# Mutating a minibinder against a curculin-like lectin family protein

The target is a curculin-like lectin family protein from Pentapetalae, or possibly one domain of it.

Target sequence: MTDCNDTGKSSWPELVGINSQVAAHIIAKENPKVSVQIVKEGIMVTMDFRCDRVRVWVDKYGIVKMMPQIG

Starting minibinder, 92 residues: SKLMQKVIDEIIKELKKELGKKFISDAARAFINIVRLNKGDEEKQIERLKDLLVGMFEASGIPDKYSDKEVRKMARVVLRVTKKVLKKYLGE

Co-folded model of the target and the binder:
């Protein structure tokens, strides 16, 4: 279930440390098959895996803290 | 850290000098990341930087201001400056 065949680009290590609004835009552009969720650190999320979702974990200043990736 | 922030600040300073004010500061960390992740593959570095710059312009509300050729030219400037600063401060 973690194998997302033909989903295109699946991770954005280059975006760690930049503004989350810019990151979200770039992710959506580079893989139009995913929905982007901005998630503040410390907020609980579901433990499921989805091939059509990228969670962008941000600090209180809106800066990307973790490599965005499909999941 | 403190050294990495100095690298970022210097890249921003040099890019503002070469490319003007419009489109530099918010993605300087991503410039560094792209160059480092694709070390040894200059064509891939340029292509990834071009794609990033396009995304930045779109996010900033100016999606069609520059042609593909102009953005690719900017990507080459970004690459040169980023490599220069990384070499100067980090020996890379």
């Amino acid at each position: 279930m973690t194998d997302c065949n033909d989903t295109g680009k699946s991770s954005w290590p280059e975006l760690v440390g930049i503004n989350s609004q810019v990151a979200a835009h770039i992710i959506a552009k580079e893989n139009p098959k995913v929905s982007v969720q901005i998630v503040k650190e410390g907020i609980m999320v579901t433990m499921d895996f989805r091939c059509d979702r990228v969670r962008v974990w941000v600090d209180k200043y809106g800066i990307v803290k973790m490599m965005p990736q499909i999941g | 850290s403190k050294l990495m922030q100095k690298v970022i600040d210097e890249i921003i300073k040099e890019l503002k000098k070469e490319l003007g004010k419009k489109f530099i500061s918010d993605a300087a960390r991503a410039f560094i990341n792209i160059v480092r992740l694709n070390k040894g593959d200059e064509e891939k570095q340029i292509e990834r930087l071009k794609d990033l710059l396009v995304g930045m312009f779109e996010a900033s509300g100016i999606p069609d201001k520059y042609s593909d050729k102009e953005v690719r030219k900017m990507a080459r400037v970004v690459l040169r400056v980023t490599k220069k600063v990384l070499k100067k401060y980090l020996g890379e």

The site combines helical target residues (Pro13, Glu14, Leu15, Val22, His25, Ile26, Lys29 and Glu30) with loop residues (Lys9 and Val16 through Asn19). The binder meets it with helices 2 and 3.

All structures and effects on binding are computed, not measured, and reflect a prediction model's assessment of the interface. Each trial mutates the baseline, meaning the best design so far.

## Trial 1: N33S

Asn33, on binder helix 2, lies against target Glu14 and hydrogen-bonds to the backbone of Glu14 and Val16. With serine in its place, predicted binding is weaker. The complex cannot be modelled reliably, but serine may be too short to reach that backbone.

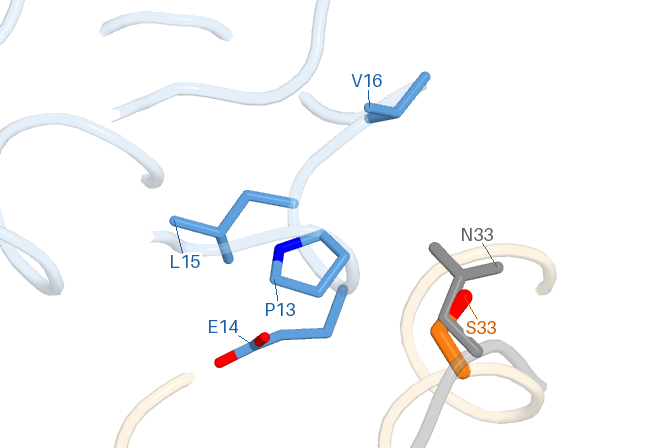
N33S, with the old side chain in gray, the new one in orange and target residues Pro13 through Val16 in blue. Dashes in these pictures mark polar contacts in a single prediction; the text counts only contacts that most of the models share.

## Trial 2: N33D

Aspartate keeps the shape of the backbone-binding Asn33 but exchanges its amide for a carboxylate. Predicted binding weakens, so asparagine stays. The pose is again uncertain, although chemistry suggests a reason: a carboxylate cannot donate hydrogen bonds, and it may repel target Glu14.

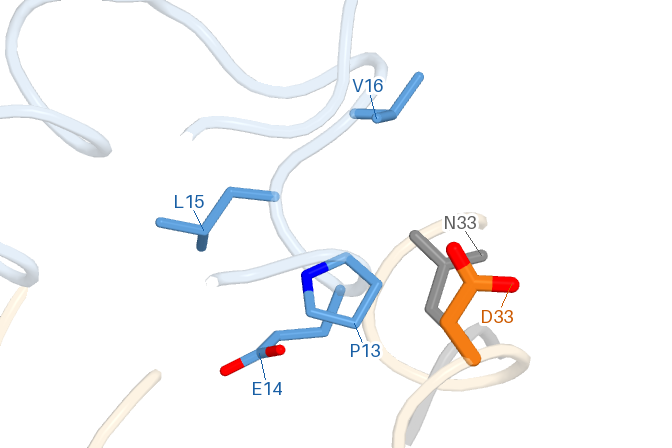
N33D beside target Pro13, Glu14, Leu15 and Val16.

## Trial 3: A27I

Ala27 on binder helix 2, which only grazes target Ile18, becomes isoleucine. Predicted binding is stronger, and A27I enters the baseline. Ile27 lightly touches target Ile18 and Val22, while binder Ala59 loses its packing against Val22. Better coverage of this hydrophobic patch is plausible, though such faint contacts do not fully explain the gain.

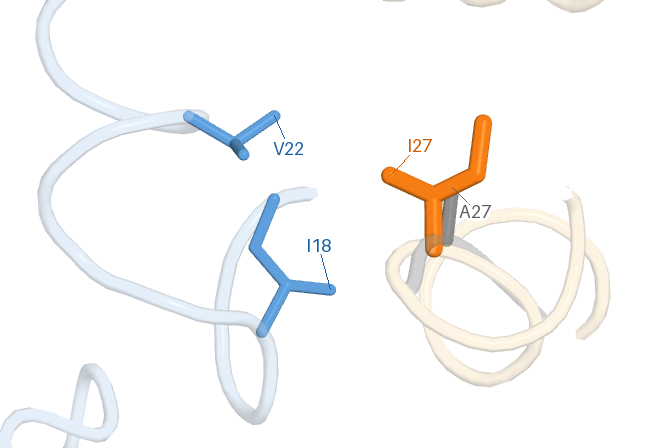
A27I with target Ile18 and Val22.

## Trial 4: A30N

Binder Ala30, a turn further along helix 2, makes marginal contact with target Glu14 and Ile18. Asparagine here gives much weaker predicted binding and is discarded. No dependable pose emerges, so it is only an inference that the larger side chain lacks room.

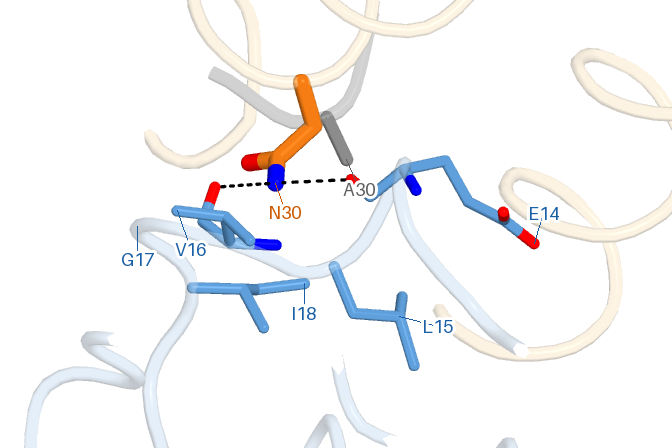
A30N and the target stretch from Glu14 to Ile18.

## Trial 5: N33S

Serine replaces binder Asn33, the partner of the target's Glu14 and Val16 backbone, now with Ile27 present. The result is weaker predicted binding. Ser33 still rests against Glu14 but makes none of those hydrogen bonds, suggesting that packing alone is a poor substitute.

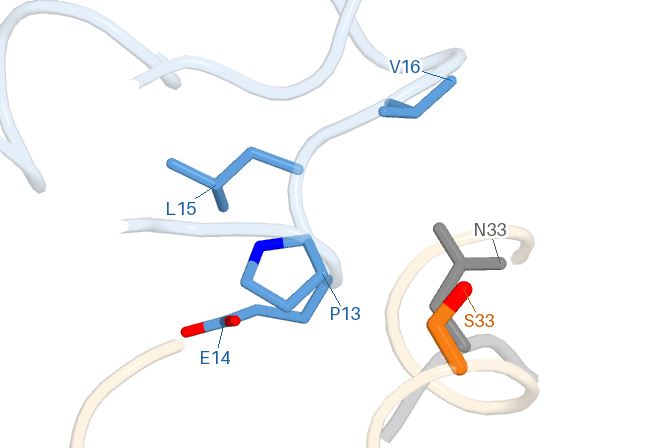
N33S near target Pro13 through Val16.

## Trial 6: A30I

Binder Ala30, at the edge of contact with target Glu14 and Ile18, now becomes isoleucine. Binding is predicted to weaken, and alanine is retained.

Ile30 packs against target Glu14, Leu15 and Ile18, and binder Arg29 and Leu52 gain contact with target Ile18 and Ile26, respectively. However, binder Arg48 loses its salt bridges to target Glu14 and Glu30. Since polar and nonpolar replacements both fare poorly, bulk at position 30 probably disturbs how the helices sit.

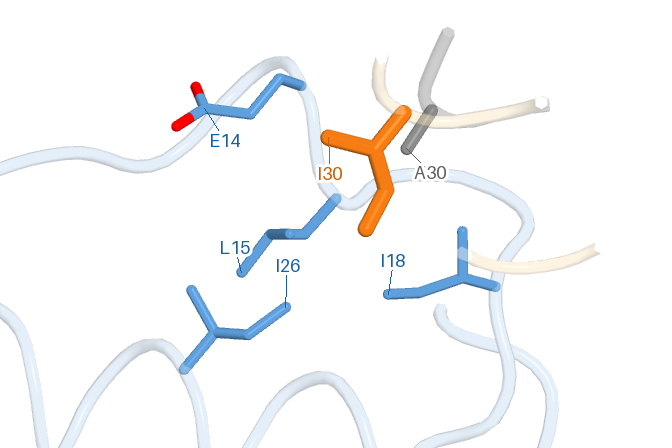
A30I among target Glu14, Leu15, Ile18 and Ile26.

## Trial 7: D26Q and M56A

Binder Asp26 on helix 2 skims target Ile18 and Asn19, while Met56 on helix 3 has no consistent target contact. Changing them to glutamine and alanine makes predicted binding much stronger, and both mutations are carried forward.

Gln26 lies against target Asn19 and Val22, and its backbone hydrogen-bonds to that of Asn19. Ala56 just reaches Val22, against which binder Ile27 and Ala59 now pack. Removing a charge and a long side chain may let the helices close around Val22, but neither mutation can be credited alone.

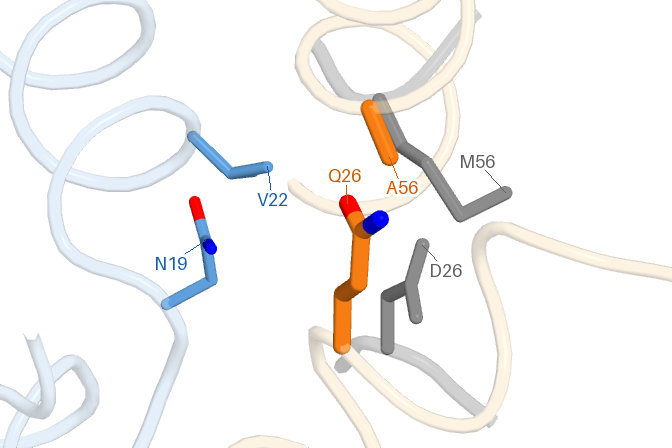
D26Q and M56A with target Asn19 and Val22.

## Trial 8: I27V and L37K

On binder helix 2, Ile27 contacts target Val22, and Leu37 covers target Pro13 and Glu14. With valine and lysine at these positions, predicted binding is far weaker, and the pair is dropped. The binder cannot be placed with confidence. Hydrophobic packing may suffer at either position.

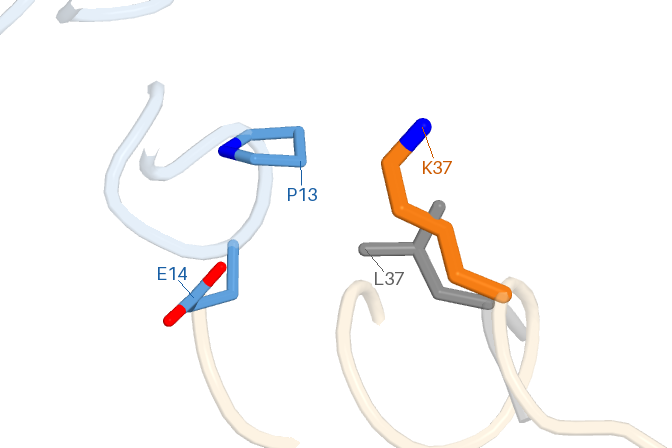
L37K beside target Pro13 and Glu14.

## Trial 9: L37W

Tryptophan replaces binder Leu37 over target Pro13 and Glu14. Predicted binding weakens sharply, so leucine remains. Trp37 keeps the Pro13 contact but loses Glu14, suggesting that a broad, rigid ring fits this surface poorly despite being hydrophobic.

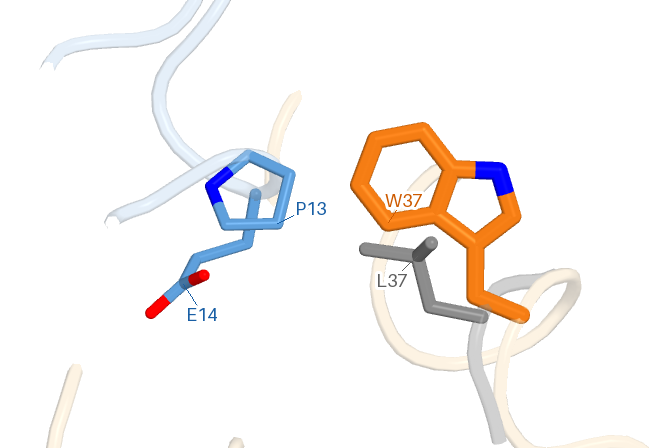
L37W beside target Pro13 and Glu14.

## Trial 10: A56L

Binder Ala56, in faint contact with target Val22, grows to leucine. The variant is predicted to bind more weakly than the baseline. Leu56 itself still only brushes Val22, while binder Ile27 and Ala59 lose their packing there and Gln26 loses its backbone hydrogen bond to target Asn19. These contacts appeared in trial 7, which supports the idea that a small residue 56 lets its neighbours approach the target.

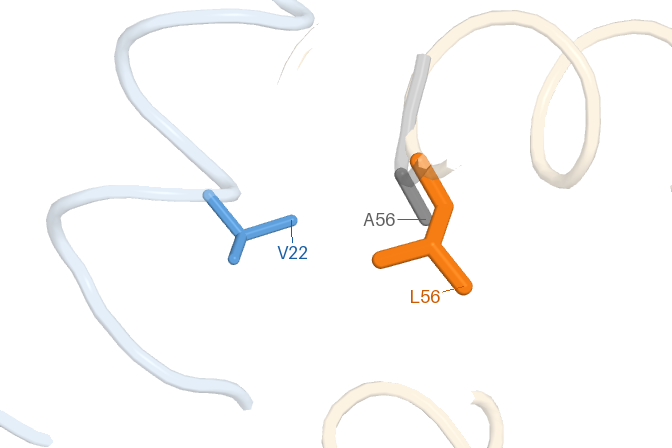
A56L with target Val22.

## Trial 11: L37K and V54A

Lysine replaces binder Leu37 at target Pro13 and Glu14, and alanine replaces Val54, a helix 3 residue that grazes target Lys29. Much weaker predicted binding follows, and neither is kept. Lys37 packs only against Pro13, with no salt bridge to Glu14, and Ala54 has no persistent contact. The resemblance to L37W points toward position 37, although V54A may contribute.

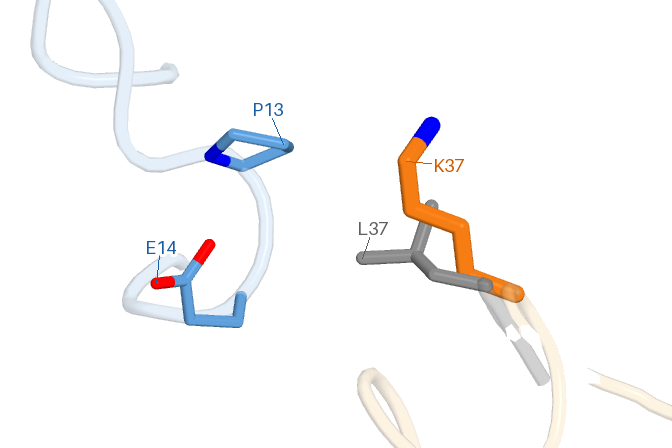
L37K near target Pro13 and Glu14.

## Trial 12: R29P

Arg29 on binder helix 2 rests against target Gly17. Substituting proline strengthens predicted binding, and R29P joins the baseline. Pro29 contacts target Ile18 as well as Gly17. Proline often disrupts helices but is tolerated near their beginnings, and its compact ring probably suits this target loop.

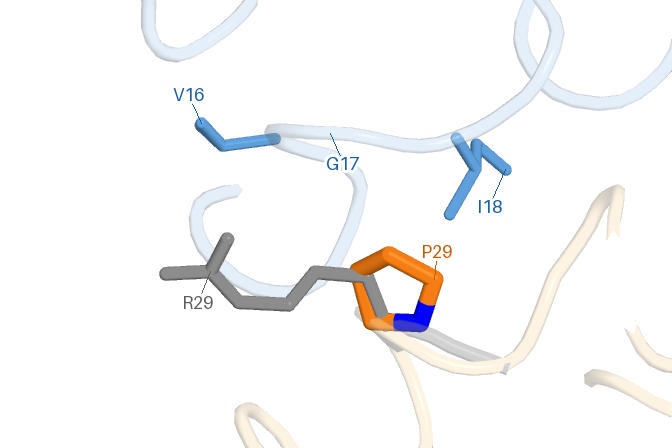
R29P with target Val16, Gly17 and Ile18.

## Trial 13: P29D

The binder's new Pro29, lying against target Gly17 and Ile18, changes to aspartate. Predicted binding becomes far weaker, so proline stays. Asp29 retains only Gly17, binder Gln26 stops packing against target Asn19, and binder Arg48 loses its salt bridges to target Glu14 and Glu30. A short, charged side chain may be costly beside this largely nonpolar loop, shifting the wider interface.

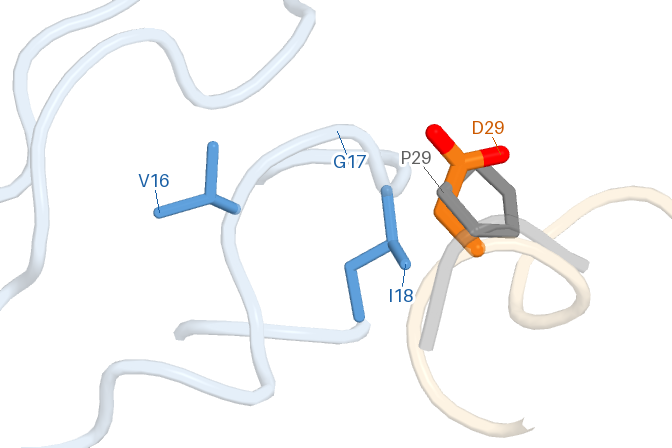
P29D with target Val16, Gly17 and Ile18.

## Trial 14: E58M and A59D

On binder helix 3, Glu58 lies against target His25 and Lys29, hydrogen-bonding to the first and forming a salt bridge with the second. Its neighbour Ala59 contacts target Val22 and His25. Mutating them to methionine and aspartate greatly weakens predicted binding, and the baseline stands.

Met58 scarcely reaches Lys29. Asp59 touches and hydrogen-bonds to His25 but leaves Val22, and binder Gln26 loses its packing against target Asn19. The new hydrogen bond apparently cannot offset these losses, though each mutation's share is unresolved.

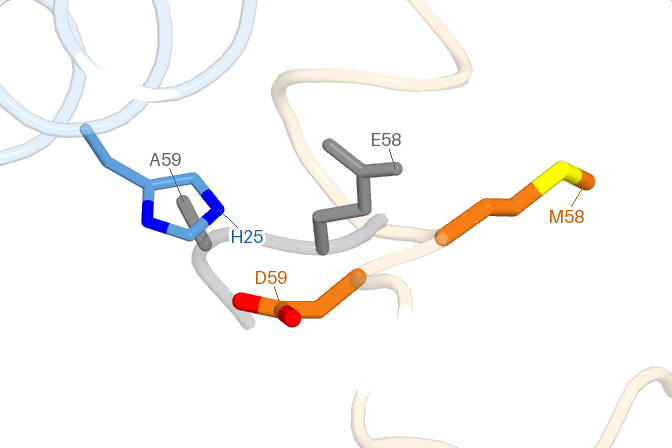
E58M and A59D near target His25, with the old binder superimposed on the new pose.

## Trial 15: D51P and L52N

Binder Asp51 sits near the like-charged target Glu30, and binder Leu52 lightly touches target Leu15 and Ile26. With proline and asparagine in their places, binding is predicted to be much weaker, and both are discarded.

Pro51 packs against Glu30 and Asn52 against Ile26, but binder Gln26 loses its packing and hydrogen bond with target Asn19. Proline may distort helix 3, or asparagine may be too polar for its surroundings, outweighing any relief of repulsion.

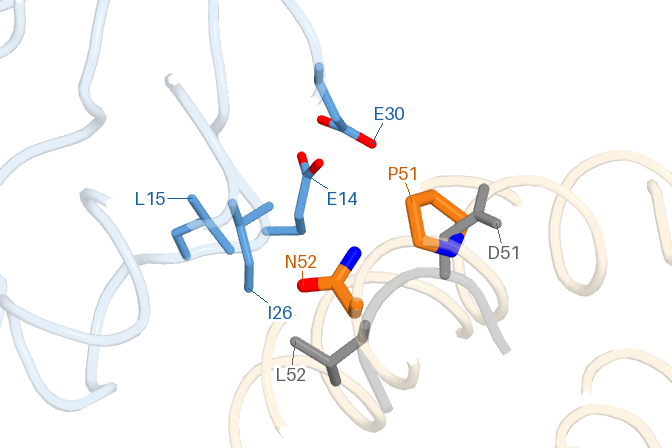
D51P and L52N with target Glu14, Leu15, Ile26 and Glu30.

## Trial 16: N33S

Binder Asn33 still hydrogen-bonds to the target backbone at Glu14 and Val16 when serine is tried in the current baseline. Once more, predicted binding is weaker. Ser33 keeps only the packing against Glu14, so gains elsewhere do not seem to make the amide dispensable.

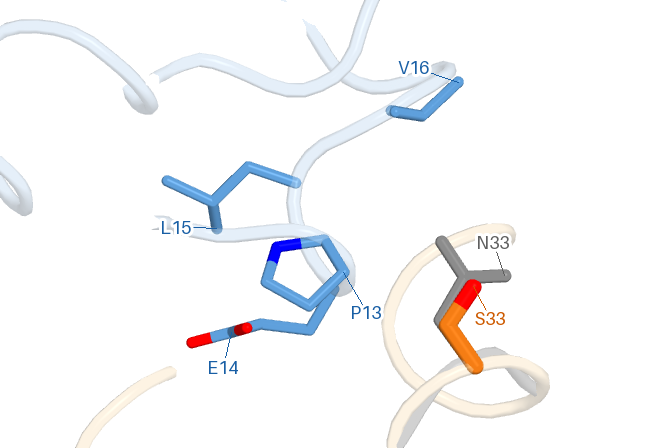
N33S alongside target Pro13 through Val16.

## Trial 17: E58Y

Tyrosine replaces binder Glu58, the polar partner of target His25 and Lys29. This weakens predicted binding, and glutamate is kept. Tyr58 lies against both residues, and binder Gln26 gains packing against target Val22, but the hydrogen bond and salt bridge at position 58 disappear. Those polar interactions probably matter more than an aromatic surface.

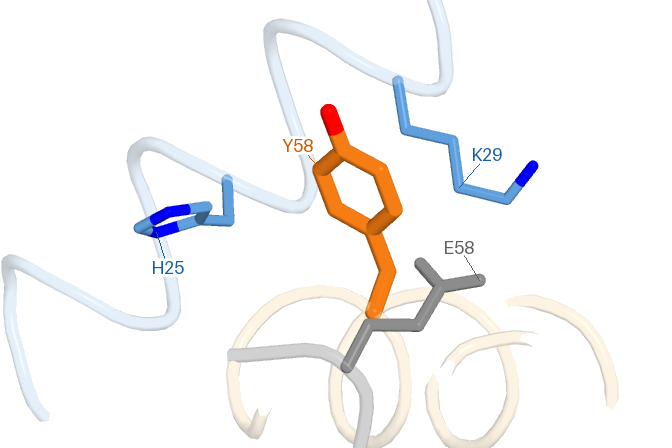
E58Y with target His25 and Lys29.

## The design with D26Q, A27I, R29P and M56A

The best design is the baseline reached in trial 12. Its predicted binding is much stronger than that of the start, and its interface is modelled with confidence.

Final sequence: SKLMQKVIDEIIKELKKELGKKFISQIAPAFINIVRLNKGDEEKQIERLKDLLVGAFEASGIPDKYSDKEVRKMARVVLRVTKKVLKKYLGE

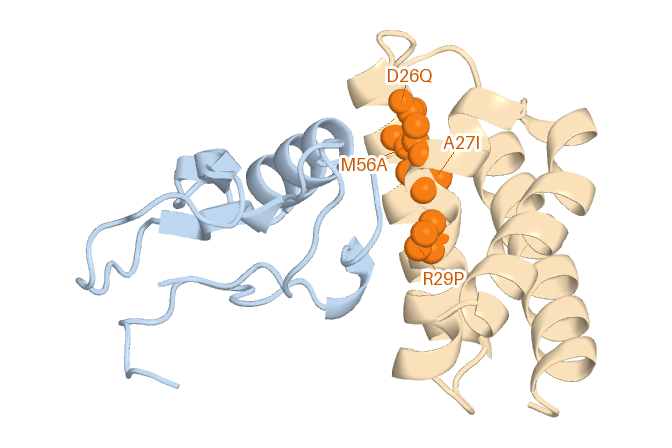
The final complex, with the target in pale blue, the binder in pale orange and the D26Q, A27I, R29P and M56A side chains as orange spheres.

## What this target wants from a binder

On binder helix 2, the predictions favor an amide, Asn33, to hydrogen-bond with the target backbone at Glu14 and Val16. Aliphatic Ile34 and Leu37 cover target Glu14, with Leu37 also reaching Pro13. Compact Pro29 suits target Gly17 and Ile18, and hydrophobic Ile27 suits Val22. Neutral Gln26, introduced together with Ala56, meets target Asn19.

On helix 3, they favor small residues, Ala56 and Ala59, near target Val22, and an acidic Glu58 facing target His25 and Lys29. Binder Arg48, never mutated here, supplies a positive charge for target Glu14 and Glu30.

The predictions argue against bulk at binder positions 30 and 56, serine or aspartate at 33, aspartate at 29, tryptophan at 37 and tyrosine at 58. Val27, Lys37, Pro51, Asn52, Ala54, Met58 and Asp59 also warrant caution, though they appear only in paired mutations.